An aspartate set among other acidic loop residues is the most distinctive feature of this site on phosphoglycolate phosphatase from unclassified Paracoccaceae. Nearby helices add aromatic and aliphatic side chains.

Target sequence: MIRGLVFDKDGTLFDFKTTWNAWSAGLIRRFSNGDPDREAALAAAAHFDMARQSFLPSSPIIAGTNREAAEIFASVVTEHSVEELEDILMNATLDAPQAEVVPLADYFADLHARGFKTGVVTNDTEAGAMSHLRQARATKHLDFIAGFDSGYGAKPAPDPLLAFATRVGLAPAQIAMVGDSTHDLVSAKRAGMYRIGVLTGMADYDDLAPYADVVLPHIGHIVGHLQNIQND

The starting design is a three-helix minibinder of 79 residues: MTELERLLFEALRLRDRLFDLLYEQSQRDEPDPEIEARLDRAFRRFEEVIEATARVPGGEAFAAIFREHYQALQRQRRR

Folding the sequences together gives this model.
Amino acid sequence: MIRGLVFDKDGTLFDFKTTWNAWSAGLIRRFSNGDPDREAALAAAAHFDMARQSFLPSSPIIAGTNREAAEIFASVVTEHSVEELEDILMNATLDAPQAEVVPLADYFADLHARGFKTGVVTNDTEAGAMSHLRQARATKHLDFIAGFDSGYGAKPAPDPLLAFATRVGLAPAQIAMVGDSTHDLVSAKRAGMYRIGVLTGMADYDDLAPYADVVLPHIGHIVGHLQNIQND
Amino acid sequence: MTELERLLFEALRLRDRLFDLLYEQSQRDEPDPEIEARLDRAFRRFEEVIEATARVPGGEAFAAIFREHYQALQRQRRR
Repeated sequence: MIRGLVFDKDGTLFDFKTTWNAWSAGLIRRFSNGDPDREAALAAAAHFDMARQSFLPSSPIIAGTNREAAEIFASVVTEHSVEELEDILMNATLDAPQAEVVPLADYFADLHARGFKTGVVTNDTEAGAMSHLRQARATKHLDFIAGFDSGYGAKPAPDPLLAFATRVGLAPAQIAMVGDSTHDLVSAKRAGMYRIGVLTGMADYDDLAPYADVVLPHIGHIVGHLQNIQND
Repeated sequence: MTELERLLFEALRLRDRLFDLLYEQSQRDEPDPEIEARLDRAFRRFEEVIEATARVPGGEAFAAIFREHYQALQRQRRR
């Protein structure tokens, strides 16, 4: 019976592919400074659809440089130099929230209420993982958070997953590793854990299926899956 | 797929390959020259992709993250 869940961060808890679009919408809103005419002008200049939060294929920004993007925004936001806007563009994503695959605070609270032990093991730094998880308000019920620099090694070594198992007092056979890459699933196999692939990263089903016990659309399907395999 | 998405995909693949190669080398009693050559090539390609990522709009924050990973992986390699 699975009693523990350990998750990768990028592509598993956070949607890596859509974060840039959400960041761009936030930036346009920030530069508009509450002025809807400026917001419309910025979105038009960028060829960005605010309602869909995506660039149109015609966008001059998609294939251009940071400098070119700054020049476009400077045509509307005249209180900043092109150099200032370029610096802002280069640094603004450092503080931006990552796009959550599901509402993570509620998700981990529900897992906790169901009696699961939970952890995050990422090949990002521990500080980066903590920053992203805190912004999502997801740290309250996490029993373990480790980056590659936490002192437990890095995936594909099993060591950081086994560190989670030790921390929460579970045998590896009682734990599922959840990840979006073969790297996560290889680490889980080496640790003797159940292997759940998810499709919210860059890998597709055919990439993951040979390495996984199951491949699910996203982490929201995990509880239902576990209930099914325990009843069947 | 946007240019940024392609670069991020390639950066993630290269980072994963570096972790794989470092793990394989850690399992040897002595450094394997073939693994070292693969590490050299993967590190060079990773650096190239990171800098290309920095040059596209929205890429600098991701490039900064991967530069940190690059440096930490190089330190791990030297141990």

All structures are computed, and every binding outcome is a prediction drawn from a modeled interface, not a measurement. Each mutant is made from, and compared with, the parent sequence, meaning the best design up to that point.

## Mutant 1

L8->W and L12->M place an indole and a flexible thioether on binder helix 1. The starting design has no reliable placement on the target, so neither leucine has assignable contacts. The mutant is predicted to be a weaker binder and is dropped. Its own placement is also uncertain, leaving the loss unexplained.

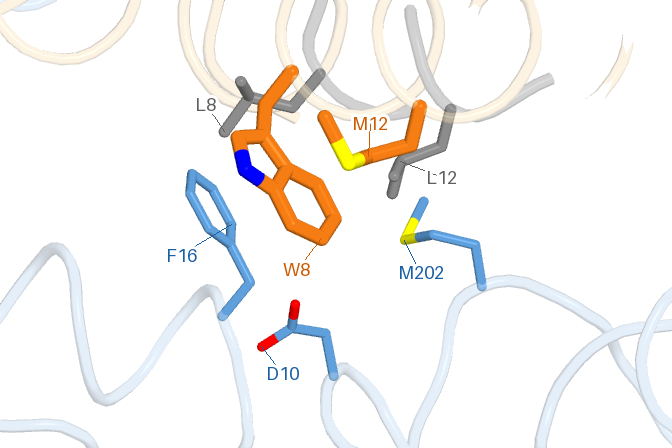
L8->W and L12->M near target D10, F16 and M202, with old side chains gray, new ones orange and target residues blue. These views use one predicted model apiece and draw its polar contacts as dashes; the text counts only contacts that most of the models share.

## Mutant 2

P57->D adds a charge to the loop before helix 3, and F62->W enlarges a ring on that helix; neither original residue has known partners. The predicted effect is to reduce binding, and the parent sequence stands. No dependable binding mode emerges to suggest why.

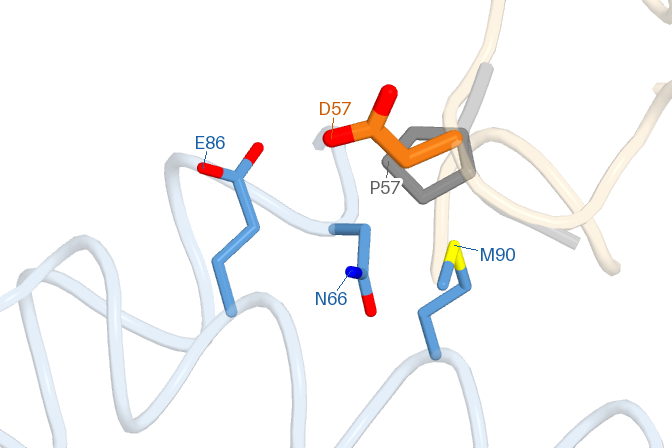
P57->D in superimposed binders, with target N66, E86 and M90.

## Mutant 3

L8->H and Y23->M alter two helix 1 residues whose contacts are likewise undefined. Modeling suggests that the binder loses affinity, so both are discarded. The complex is again too uncertain to interpret.

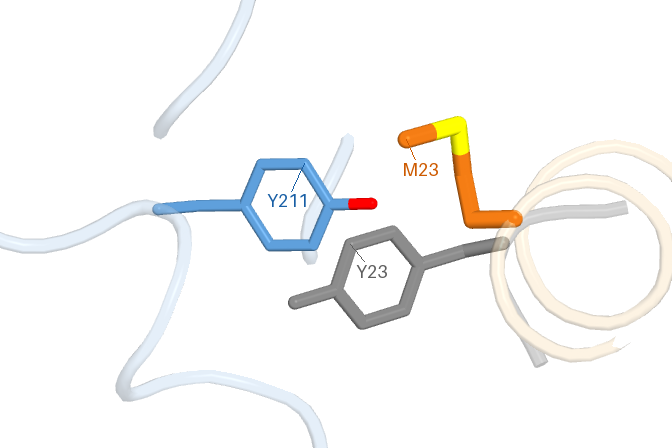
Y23->M in superimposed binders, with target Y211.

## Mutant 4

D20->A removes a helix 1 carboxylate with no assigned partner. With this replacement, predicted affinity rises, and the mutant becomes the parent sequence. The binder now adopts a credible position, with A20 against target P156. A methyl group probably suits the nonpolar proline ring, and shedding a negative charge may ease the approach to an acidic site.

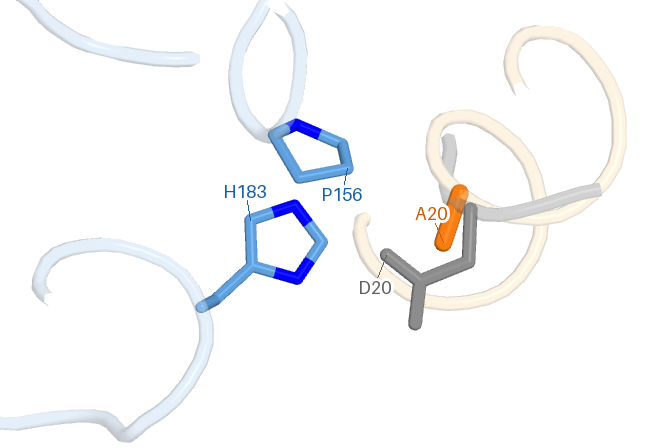
D20->A with target P156 and H183.

## Mutant 5

R15->S shortens a helix 1 arginine that lies against target N123 and hydrogen-bonds to its backbone. Computed affinity declines sharply, and R15 is kept. The mutant can no longer be placed reliably, suggesting that arginine provides an anchor beyond the reach of serine.

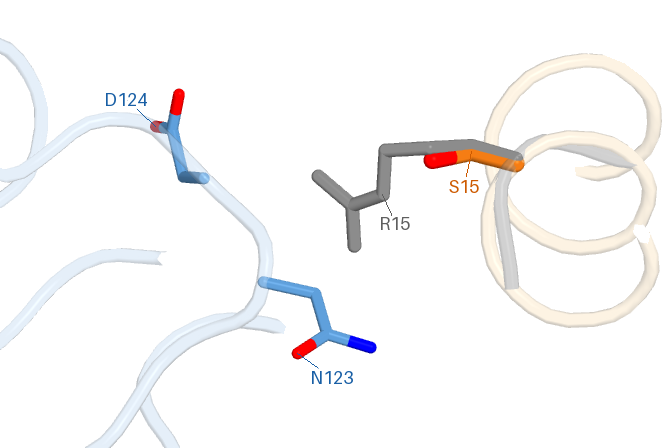
R15->S in superimposed binders, with target N123 and D124.

## Mutant 6

E5->I replaces a helix 1 glutamate resting on target W20, while F62->Y adds a hydroxyl to the helix 3 ring that meets target T93. The mutant is predicted to be about as effective a binder as the parent sequence, which is retained. I5 contacts target F16 and K17, and Y62 grazes target F16, T19 and Q98, apparently exchanging contacts for others of similar value.

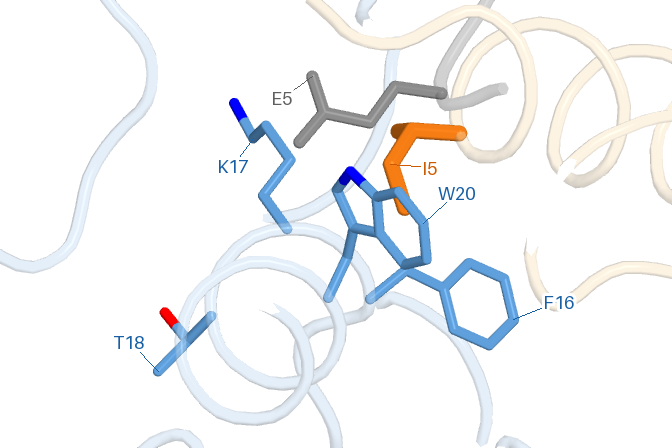
E5->I with target F16, K17, T18 and W20.

## Mutant 7

R55->H changes a helix 2 residue that brushes target T65 and N66, and V56->L a loop residue that brushes target G64 and N66. The pair does essentially nothing to modeled binding and is not adopted. Neither new residue holds a consistent contact, so the original side chains probably contribute little.

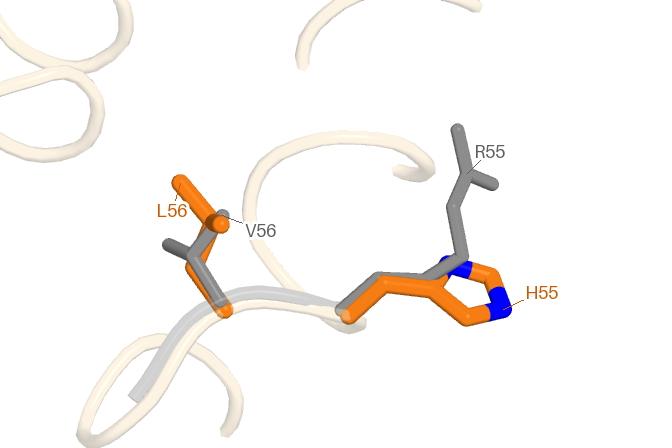
R55->H and V56->L in superimposed binders, with no target residue near enough to draw.

## Mutant 8

L12->K puts a charge where helix 1 leans on target F16. P57->A trims a loop proline nestled against target I61, G64, T65, N66 and A69. Modeling suggests a gain in affinity, and both replacements are carried forward.

K12 just reaches target D10, and A57 forms a main-chain hydrogen bond with the backbone of target G64. Binder R15 trades its bond to target N123 for a salt bridge with D124, while binder H69 leaves D124 for the N123 backbone. Better charge matching or a more adaptable loop could account for the gain; the two are not separated.

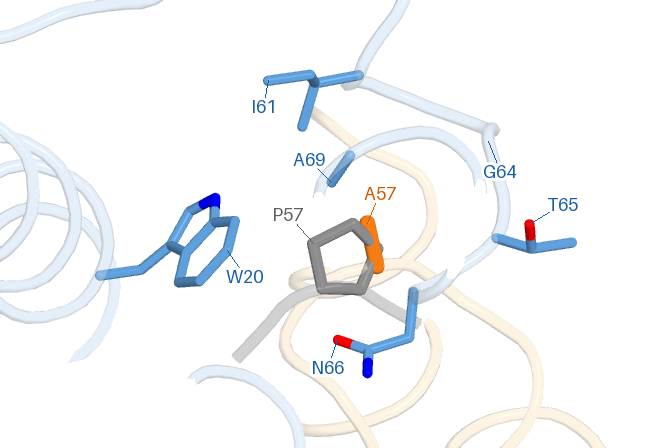
P57->A with target W20, I61, G64, T65, N66 and A69.

## Mutant 9

E68->D shortens a helix 3 side chain in marginal contact with target T125. Predicted affinity holds steady, and the parent sequence is unchanged. D68 has no persistent partner, while binder D16 gains a hydrogen bond to target H183. Position 68 appears peripheral.

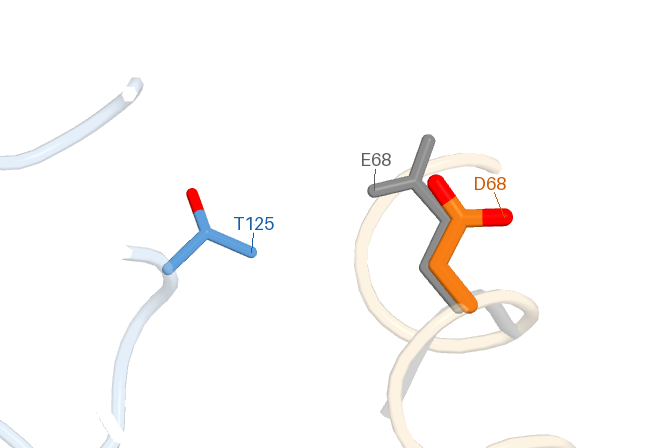
E68->D with target T125.

## Mutant 10

E60->I makes a helix 3 residue that sits against target M90 hydrophobic. Computed affinity stays about level, and the replacement is not kept. I60 also meets M90. Binder M1 picks up target M202, and binder D16 bonds to target H183, but binder R15 loses its salt bridge as H69 returns to target D124. These shifts may cancel.

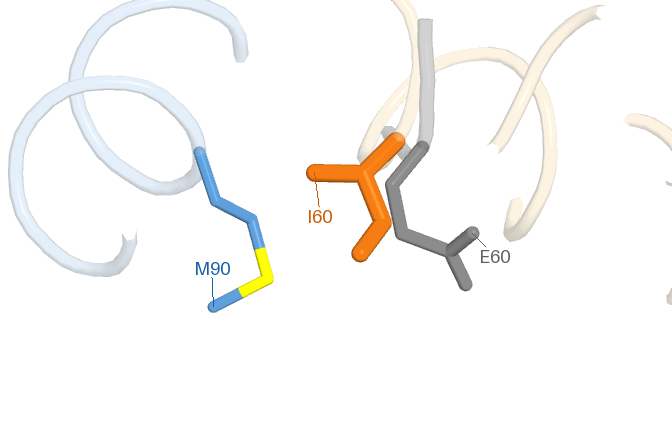
E60->I with target M90.

## Mutant 11

E5->K reverses a helix 1 charge lying against target K17 and W20. G58->A adds a methyl to a loop glycine that skims target W20, W23 and N66. The mutant is predicted to be a much weaker binder and is rejected. K5 keeps only faint contact with K17 and W20, while A58 presses on W23. Repulsion between the lysines or restriction of the loop could be responsible, but neither replacement is tested alone.

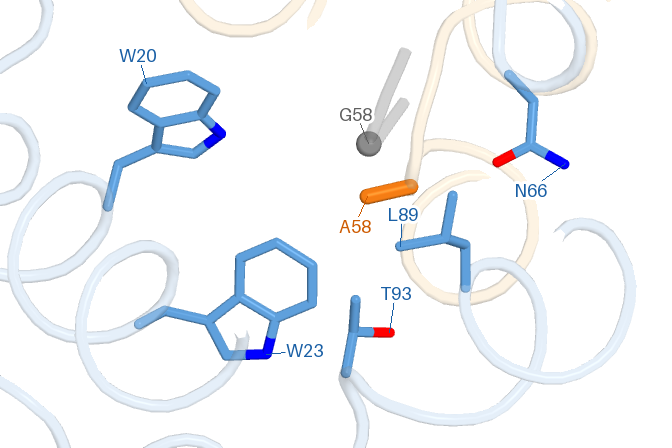
G58->A with target W20, W23, N66, L89 and T93.

## Mutant 12

E60->P and I65->Q change helix 3 residues that contact target M90 and L94, respectively. Their predicted effect is to improve binding, and both enter the parent sequence. P60 rests on target N66, which also gains a hydrogen bond from the backbone of binder G58, while Q65 only grazes L94. Binder H69 moves from target N123 to D124, binder R15 loses its salt bridge, and binder E5 leaves target K17. Proline near the start of a helix may steady the preceding loop, although its share of the gain is unknown.

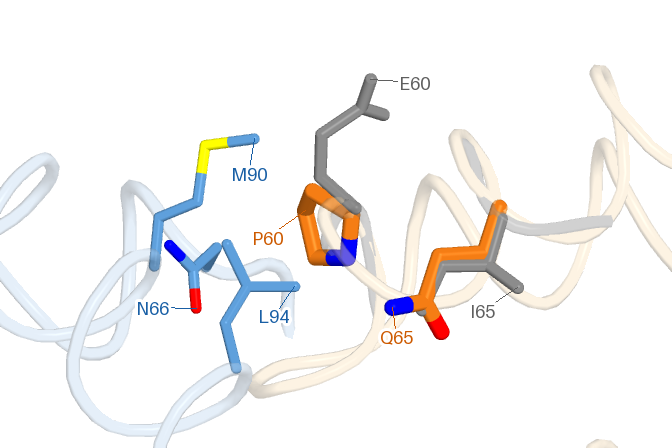
E60->P and I65->Q with target N66, M90 and L94.

## Mutant 13

F62->L exchanges the helix 3 ring on target T93 for a branched aliphatic group. Modeling suggests that the binder retains its affinity, and F62 stays. L62 makes the same contact, implying that an aromatic ring is not required.

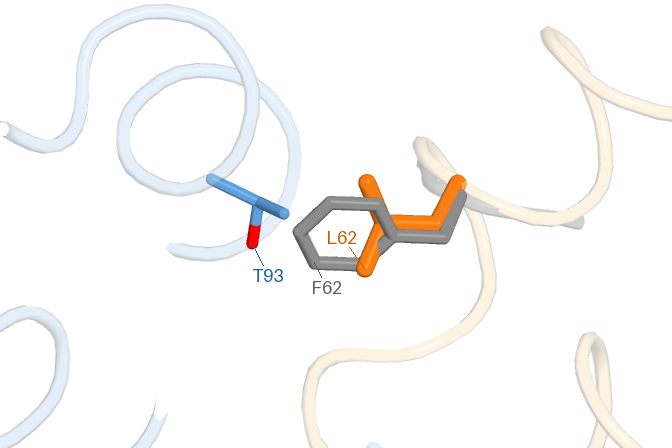
F62->L with target T93.

## Mutant 14

K12->M and R17->S remove two helix 1 charges that lightly touch target D10 and H183, respectively. With both in place, expected affinity holds; neither is adopted. M12 lies on target F16, and S17 has no stable partner. Binder R55 gains a backbone bond with target N66, and binder H69 switches its hydrogen bond from target D124 to N123. Nonpolar packing at position 12 may offset the loss of a weak electrostatic contact.

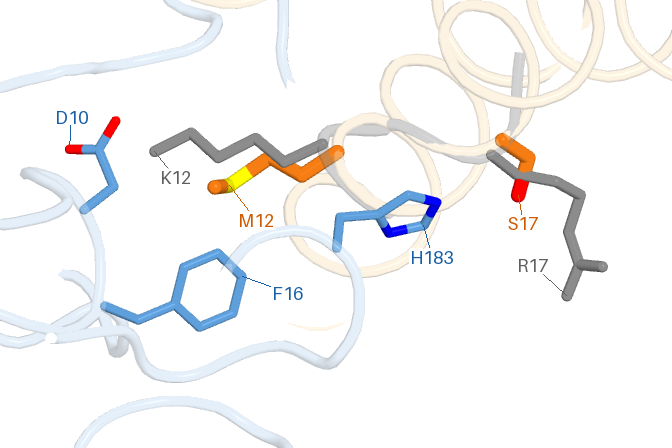
K12->M and R17->S with target D10, F16 and H183.

## Mutant 15

L8->A truncates a helix 1 leucine at the edge of target F16. Predicted affinity declines, so leucine remains. A8 actually settles against F16, but binder A61 loses contact with target M90. The local contacts do not explain the decline; leucine may help hold the binder helices in position.

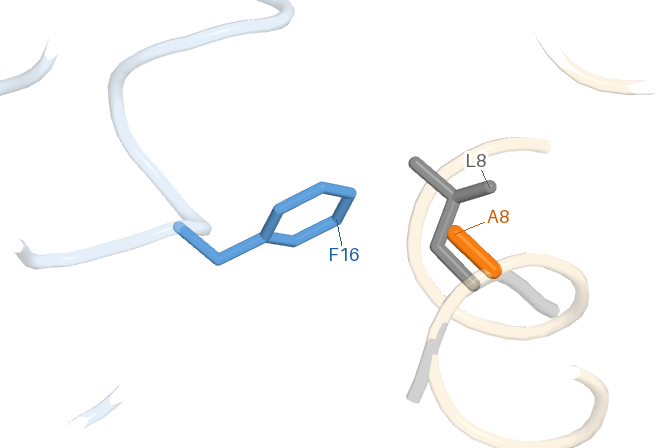
L8->A with target F16.

## Mutant 16

F19->A removes a helix 1 ring touching target N123, F148 and A154. H69->N replaces a helix 3 histidine that contacts target D124 and F148 and hydrogen-bonds to the former. The mutant is predicted to be a stronger binder and becomes the parent sequence.

A19 still meets N123 and F148, and N69 preserves the D124 bond. Binder K12 now lies against target D10 and bonds to S181, while binder R15 forms a salt bridge with D10. Binder D16 loses a hydrogen bond to N123, and binder A20 and Y23 leave target P156 and P158. Together, the smaller side chains may let helix 1 seat closer to the acidic cluster.

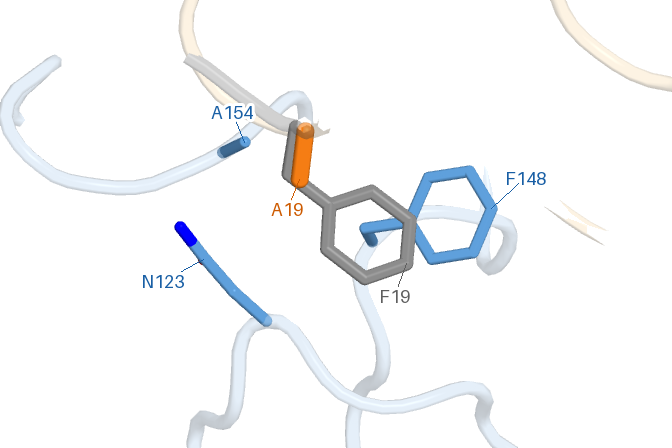
F19->A in superimposed binders, with target N123, F148 and A154.

## Mutant 17

E3->H changes a helix 1 glutamate that skims target I62, and A72->P a helix 3 alanine set against target F148. The pair greatly reduces predicted binding and is discarded. The binder no longer has a trustworthy position. Proline within a helix breaks backbone hydrogen bonding and is a plausible cause, although H3 cannot be excluded.

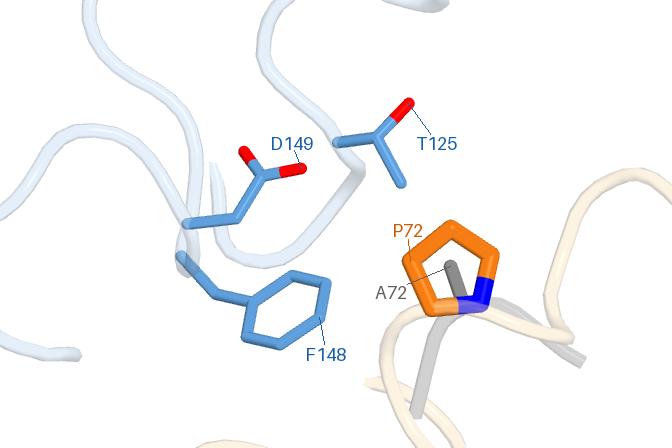
A72->P in superimposed binders, with target T125, F148 and D149.

## Final design and target preferences

The best design overall is mutant 16: MTELERLLFEAKRLRDRLAALLYEQSQRDEPDPEIEARLDRAFRRFEEVIEATARVAGGPAFAAQFRENYQALQRQRRR

It carries L12->K, F19->A, D20->A, P57->A, E60->P, I65->Q and H69->N. Its predicted binding is far better than that of the starting design, and its interface is modeled with confidence.

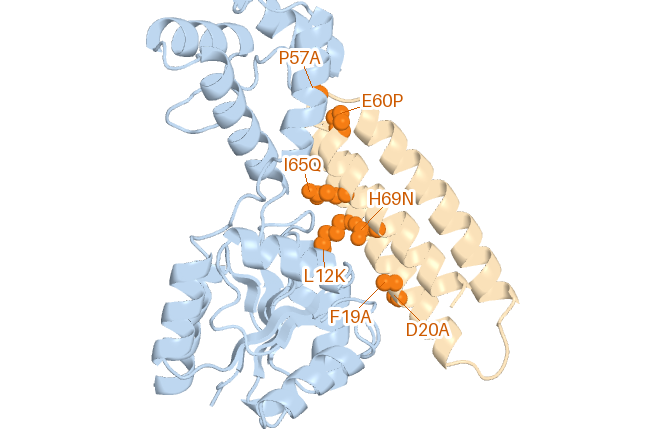
The final complex, with the target pale blue, the binder pale orange and side chains that differ from the start as orange spheres.

The predictions favor long, positive side chains on helix 1 facing the target's aspartates. In the final model, binder R15 pairs with target D10 and D124 despite the nearby target K9, and binder K12 pairs with target D8 and D180. The evidence is firmer for R15, since an earlier parent sequence tolerates methionine at position 12. Polar binder residues D16, Y23 and N69 add hydrogen bonds to target H183, D159 and D124, respectively.

Alanine is favored over aspartate at binder position 20, and smaller residues are favored jointly at 19 and 69. Binder A19, A72, L73 and Q76 gather around target F148, while the nonpolar binder L4 and F9 cover target W20 and F16. The binder loop engages target G64 and N66 through its backbone, with A57, G58 and the nearby P60 the preferred combination. Binder positions 62 and 68 accept conservative replacements.

The predictions argue against shortening binder R15 or L8. On the evidence of paired replacements only, they also discourage a positive charge at position 5, a side chain at 58 and proline at 72.